The target was ferredoxin–NADP reductase from Oenococcus oeni, a flavin enzyme that transfers electrons between ferredoxin and NADP. Its site comprised several strands with neighbouring helices and loops.

Target sequence: MDNEIFDIAIIGAGPAGLFAQFYAGLRELKTALIEATPRIGGQITALYPEKTILDVAGFLGISGRDLVNELKLQTDLVDSKTFLNSEVTNLKKIASHFEIEINHHASFLAKSVIIASGNGSFSPRKIDVPGSSEAEQSGMLTYLLPGLSEVADKDFAVVGGGNTAVDYAVELIDHDCHVSLIHRRDNFRAMESSVTKLKNSRRTNFLTPMKITGLSPKKEKLEIELQSVPDGAVKRVSVDRLIGGFGFTASSRTINQWEEFPEQFNQGFLTNEAQMTSIAGIFAIGDASIYPGKSDLIATAFGEAPTAINQAVNYFDPDRGGPQHSTSLNKKEVFKHDRIKSRYNS

The starting design was a 93-residue minibinder: MEVKIEVRIRKDGTTFEYVYFVDSPEELRLILEFLLWLLEFENPEEVEIRVRADDPELAREILERLREILRELGFRNVRIETRGNEITLRAER

Predicted starting complex, target first:
Amino acid sequence: MDNEIFDIAIIGAGPAGLFAQFYAGLRELKTALIEATPRIGGQITALYPEKTILDVAGFLGISGRDLVNELKLQTDLVDSKTFLNSEVTNLKKIASHFEIEINHHASFLAKSVIIASGNGSFSPRKIDVPGSSEAEQSGMLTYLLPGLSEVADKDFAVVGGGNTAVDYAVELIDHDCHVSLIHRRDNFRAMESSVTKLKNSRRTNFLTPMKITGLSPKKEKLEIELQSVPDGAVKRVSVDRLIGGFGFTASSRTINQWEEFPEQFNQGFLTNEAQMTSIAGIFAIGDASIYPGKSDLIATAFGEAPTAINQAVNYFDPDRGGPQHSTSLNKKEVFKHDRIKSRYNS
Amino acid sequence: MEVKIEVRIRKDGTTFEYVYFVDSPEELRLILEFLLWLLEFENPEEVEIRVRADDPELAREILERLREILRELGFRNVRIETRGNEITLRAER
Repeated sequence: MDNEIFDIAIIGAGPAGLFAQFYAGLRELKTALIEATPRIGGQITALYPEKTILDVAGFLGISGRDLVNELKLQTDLVDSKTFLNSEVTNLKKIASHFEIEINHHASFLAKSVIIASGNGSFSPRKIDVPGSSEAEQSGMLTYLLPGLSEVADKDFAVVGGGNTAVDYAVELIDHDCHVSLIHRRDNFRAMESSVTKLKNSRRTNFLTPMKITGLSPKKEKLEIELQSVPDGAVKRVSVDRLIGGFGFTASSRTINQWEEFPEQFNQGFLTNEAQMTSIAGIFAIGDASIYPGKSDLIATAFGEAPTAINQAVNYFDPDRGGPQHSTSLNKKEVFKHDRIKSRYNS
Repeated sequence: MEVKIEVRIRKDGTTFEYVYFVDSPEELRLILEFLLWLLEFENPEEVEIRVRADDPELAREILERLREILRELGFRNVRIETRGNEITLRAER
């Protein structure tokens, strides 16, 4: 199992990476989709899931959330592997393959690599209070949602007043967590429907207007010291985890530590018309790629993904033959999908 | 050529910051095209862009281009302030 070699490793599960995973499945390739965060959808899901996107072909307006859901439905039609909570911490050439290191620990091999991680990392804005470094090192302070499969009944705190913090809180209560929502004001600058959902939930505790003044990781829990904004009164709460929802800034720290680090221009990887980077067998698509005349649109990334996949096949298996049509999938399995059945039966 | 571009946007009470370092005219063109996409996609309430360049005339050319971008995207009250070799552009909807 760990000795298996993937045809293509796809780094990043934003729209570009998701479509590349689907298209590679249509080519019957063995792929690994690798995402550093616990969720697919990339920056769309993390930052602006409710924003209407007007320039994705085939949709007369679609929210970021709905776009990711449609892409997920496509990837569900193909047999591929997705690794969440998996940061690529090193990329190294070994003979004719690439070794992809995950979380400084595990690794696997691929014949080619597609970088779809966006234009630099958007790093979360971090809290800076006494004890915050220790809390982060312990894993009790994070800035992204954890994997949601085993979080039921855990106590979370989320700090922030915008869509990021509110969206984190909504996801947590939808997975049966208890959430203390901490903000320096009583009003939230977030989607009204989401705030209302939190106010109507027995699982939400609003700690506003308050600010965090200290963090103390204990053996099993994180102690949070809060200060009331109006009168300075101190309060302490204990939670399993604290998640910071303060928004993001650009960062490229981890990627530039790879042994195989392709040539960059302004945090994007320079590519040719085949989407190949300066390193043979490594490709870049979406906002991770840059070239003369590039438009940084989702529609452009959707065109780049098939090019990169087909050129990766040319790289590692030039005798394989040209791309197959989507109709090469088992039509009976595809027609069993509820969406597709509804279209043909109505 | 050394140009630093700092972009701060505010959307729904949250502030996001972006920093770009530009070493060539080709990089500058590509960064400006990327900023157009970013601002269109984010659709923020407020934008602040600071440009620091060794050549003050280059900094003004960059901000004129950014000013045009913001007007095309529907921002109003675009204001420019200059302090030494740093030029700040502010706009809001």

Every structure and outcome here came from computation, and none from an assay.

In round 1, under Thr14Lys/Val19Trp/Tyr20Phe, predicted affinity moved sharply upward. The starting design could not be placed reliably, but now the binder's second strand lay along the target. Trp19 formed backbone hydrogen bonds with target Thr82 and Leu84, as paired strands do, and rested on Phe83. Phe20 met target Leu84, and Lys14 lay against Leu77 and Val78. The three replacements shared the credit and gave the current lead.

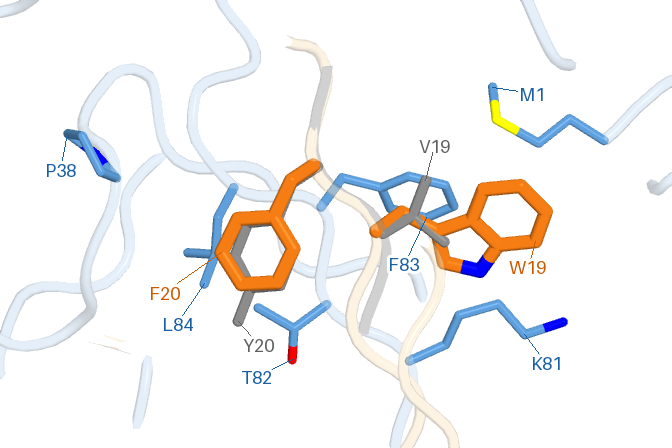
Val19Trp/Tyr20Phe near target Thr82, Phe83 and Leu84, with the old binder laid onto the new pose, old side chains gray, new ones orange and target residues blue. Here and below, any dashes link polar atoms that lie close in one sampled model; only those that persist from model to model count as bonds in the text.

In round 2, modelled affinity after Lys14Thr/Phe16Lys stood below that of the current lead. On the second strand, Lys16 added a salt bridge to target Asp76, which phenylalanine had merely touched, and hydrogen bonds to Thr75. Thr14 bonded to the target's Asp76 backbone but lost Leu77. New polar contacts thus did not guarantee a gain.

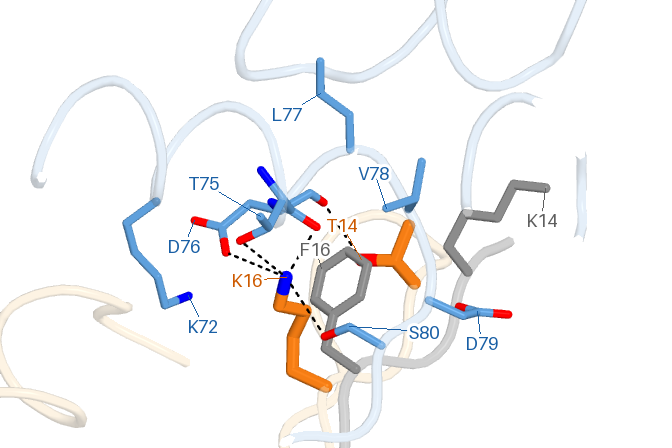
Lys14Thr/Phe16Lys beside target Thr75, Asp76, Leu77 and Val78.

What Phe16Lys/Phe41Trp/Thr82Val produced in round 3 was essentially unaltered predicted binding. Lys16 again bridged to target Asp76. On the first helix, Trp41 exchanged target Leu73 for Ile40 and Val68 and hydrogen-bonded to Asn69, while binder position 82, on the fourth strand, made no lasting contact. Contacts lost by binder Tyr18, Leu30 and Phe34 may have offset the additions.

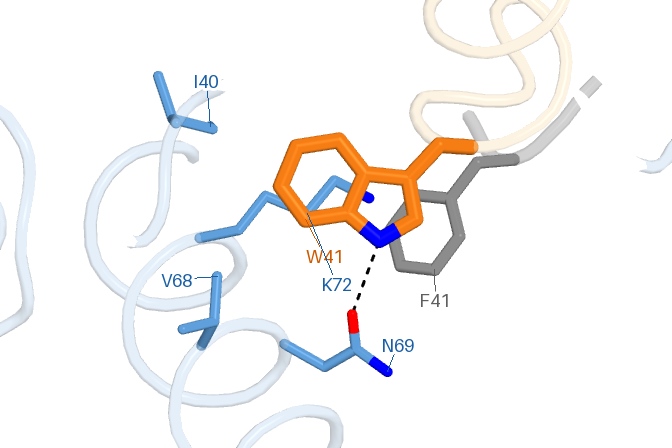
Phe41Trp among target Ile40, Val68, Asn69 and Lys72, with the old binder laid onto the new pose.

Applied in round 4, Asp12Asn/Phe20Tyr was predicted to be strongly detrimental to binding. Loop position 12, previously free of steady contacts, only grazed target His337 and Asp338. Tyr20 still met target Leu84, while binder Glu17 lost its salt bridge to target Lys81. A hydroxyl can be costly to bury beside leucine, although the contacts alone did not explain so large a fall.

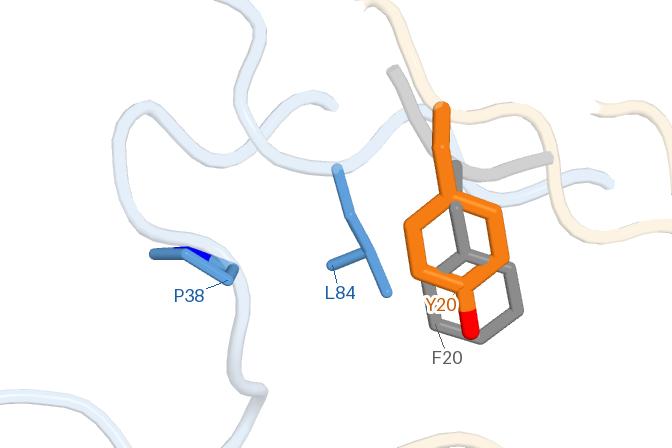
Phe20Tyr beside target Pro38 and Leu84.

Under Thr15Lys/Phe34Tyr/Phe41Trp, in round 5, computed affinity hardly moved. Position 15 held target Asp79 and Ser80 through its backbone, which lysine could equally supply. On the first helix, Tyr34 kept target Arg39 and Leu84 but lost Ile40, and Trp41 added a hydrogen bond to Asp76. The round 1 design remained the current lead.

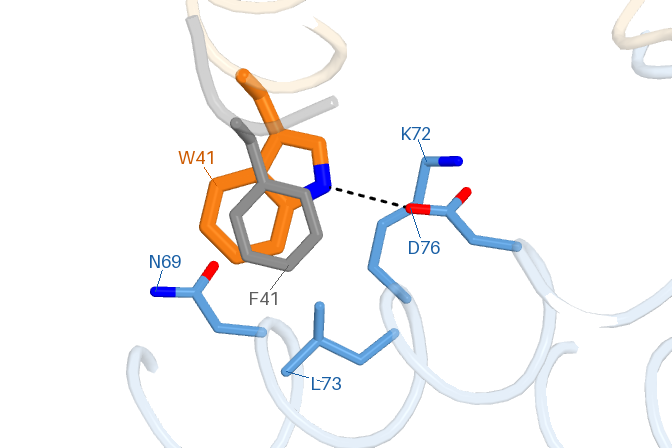
Phe41Trp with target Asn69, Lys72, Leu73 and Asp76.

Predicted affinity after Phe16Lys/Trp37Glu, in round 6, stood above that of the current lead. Lys16 bonded to target Thr75, Asp76 and the backbone of Lys72. On the first helix, Trp37 had only brushed target Ile40 and Asn69, whereas Glu37 formed a salt bridge with Arg39 and lay against Gly147. The pose shifted, and binder Lys11 also paired with target Asp76. Complementary charges probably helped, though neither replacement was tested alone. Both were carried forward.

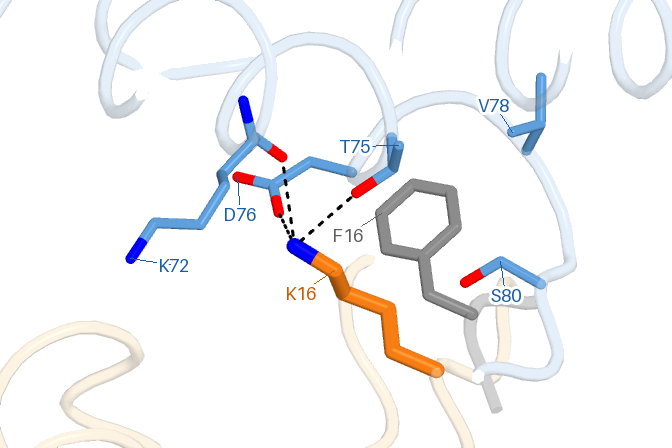
Phe16Lys beside target Lys72, Thr75 and Asp76.

In round 7, Thr15Arg/Phe41Trp produced much the same modelled binding. Arg15 retained the backbone bonds to target Asp79 and Ser80, again suggesting that this side chain mattered little. Trp41 reached target Ile40 and Val68, but binder Phe21 lost a backbone bond to target Leu84. Neither replacement was kept.

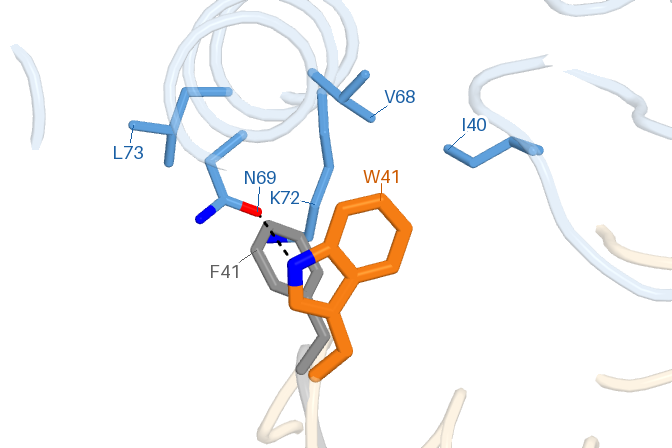
Phe41Trp among target Ile40, Val68, Asn69, Lys72 and Leu73.

Applied alone in round 8, Ile31Thr was predicted to be neutral for binding. On the first helix, isoleucine had rested against target Pro38 and Asn85, and threonine instead hydrogen-bonded to Asn85. Trading nonpolar contact for a polar bond apparently came out even, and Ile31 stayed.

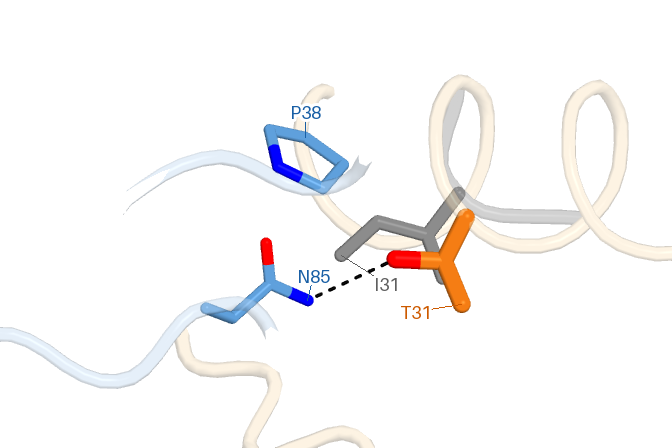
Ile31Thr beside target Pro38 and Asn85.

In round 9, under Asp12Asn/Trp19Tyr, expected affinity held steady. Asn12 made only glancing contacts, as aspartate had. Tyr19 preserved the strand pairing and the contact with target Phe83, adding Met1 and Lys81. The pair was not adopted, but the tolerance of Asn12 here pointed to Phe20Tyr as the likelier cause of the fall in round 4.

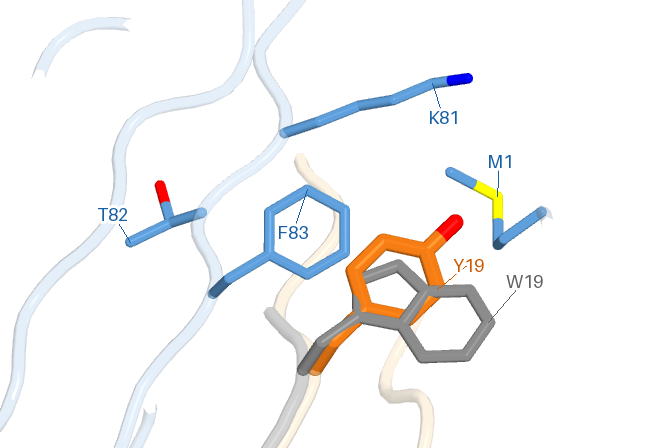
Trp19Tyr with target Met1, Lys81, Thr82 and Phe83.

Computed affinity after Phe34Met/Phe41Trp, in round 10, stood level with that of the current lead. Met34 kept target Pro38 and Arg39 but gave up Pro146 and Gly147, so it touched one target loop where the ring had spanned two. The broader contacts of Trp41 may have compensated. The current lead was unchanged.

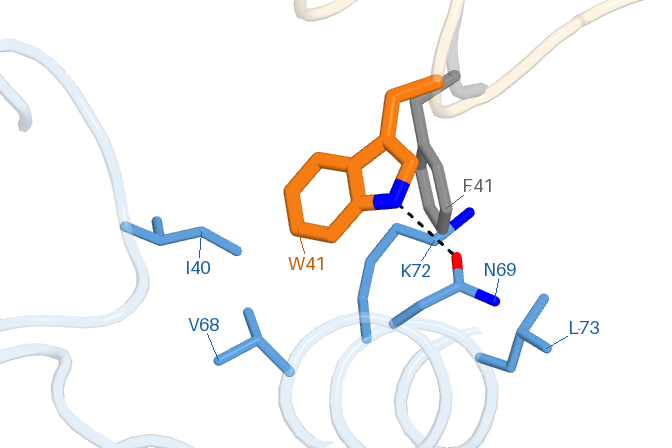
Phe41Trp near target Ile40, Val68, Asn69 and Lys72.

What Lys14Arg/Phe41Trp produced in round 11 was no clear change in predicted binding. Arg14 kept target Leu77 and Val78 and added salt bridges to target Glu28, Asp79 and Glu333, while Trp41 again reached Ile40 and Val68. Salt bridges often barely repay the cost of displacing water, which may have applied here. The pair was set aside.

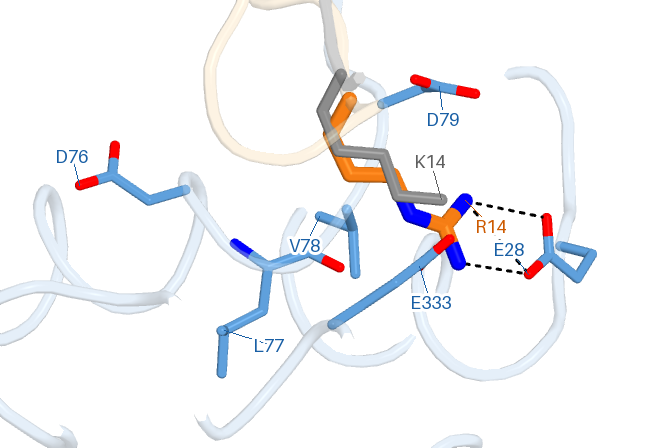
Lys14Arg with target Glu28, Leu77, Val78, Asp79 and Glu333.

Applied in round 12, Asp12Asn/Trp19Tyr/Phe41Trp was predicted to be slightly beneficial for binding. Asn12 settled against target His337, and Tyr19 maintained the contacts of tryptophan. Trp41 left target Leu73 but covered Ile40, Val68, Asn69 and Lys72, with hydrogen bonds to Asn69 and, through its own backbone, Lys72. Each replacement had appeared in neutral rounds, so the small gain seemed to belong to the combination, which became the current lead.

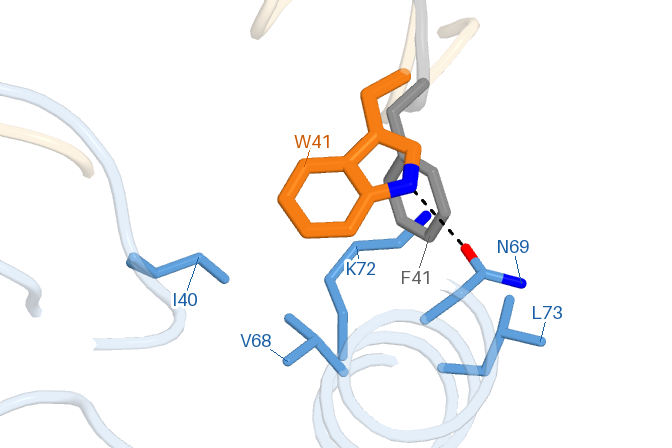
Phe41Trp with target Ile40, Val68, Asn69, Lys72 and Leu73.

Under Glu40Phe, in round 13, modelled affinity stayed about where it was. Glutamate on the first helix had touched target Ser149, whereas phenylalanine found no steady partner. That contact appeared dispensable, but the ring offered no advantage and was not kept.

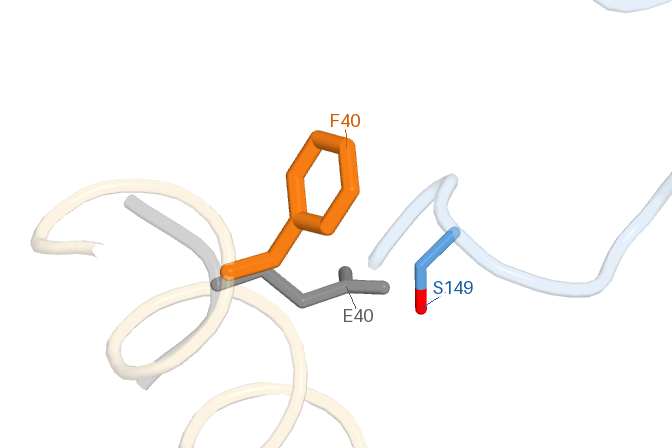
Glu40Phe near target Ser149.

In round 14, predicted affinity after Trp41Tyr stood level with that of the current lead. Tyrosine lost target Ile40 and Val68 but still lay against Asn69 and Lys72 and bonded to the Asn69 backbone. A smaller aromatic ring apparently sufficed, though Trp41 was retained.

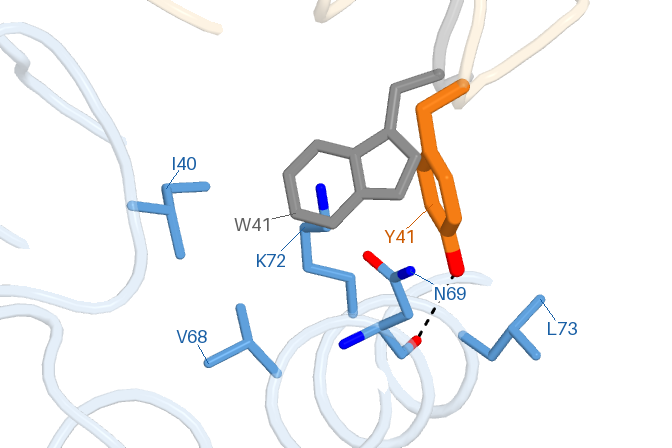
Trp41Tyr among target Ile40, Val68, Asn69 and Lys72.

The best design overall was that of round 12, predicted to bind far better than the start. It carried Asp12Asn/Thr14Lys/Phe16Lys/Val19Tyr/Tyr20Phe/Trp37Glu/Phe41Trp.

Final sequence: MEVKIEVRIRKNGKTKEYYFFVDSPEELRLILEFLLELLEWENPEEVEIRVRADDPELAREILERLREILRELGFRNVRIETRGNEITLRAER

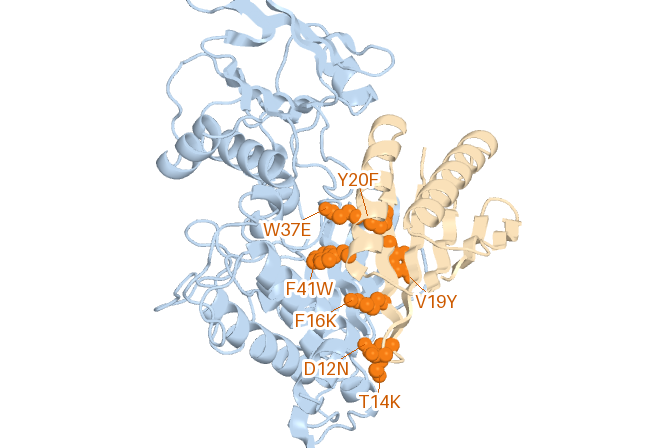
The final complex, with the target pale blue, the binder pale orange and side chains that differ from the start as orange spheres.

Against this target, the predictions favored a binder strand paired through the backbones of positions 15, 17 and 19 with target Ser80, Thr82 and Leu84. Along it they favored lysine or arginine at 14 against target Leu77 and Val78, tryptophan or tyrosine at 19 against Phe83, and phenylalanine at 20 against Leu84. They also favored matched charges, with Lys16 facing target Asp76 together with Glu37 facing target Arg39. The binder's first helix completed the interface with an aromatic residue at 41 beside target Asn69 and Lys72, where tryptophan gave a slight edge only in company with Asn12 and Tyr19.

The replacements to avoid were tyrosine at binder position 20 and probably threonine at 14, both inferred from paired changes. Binder positions 15, 31, 34 and 40 tolerated the alternatives tried, and extra salt bridges or larger rings did not reliably improve predicted binding.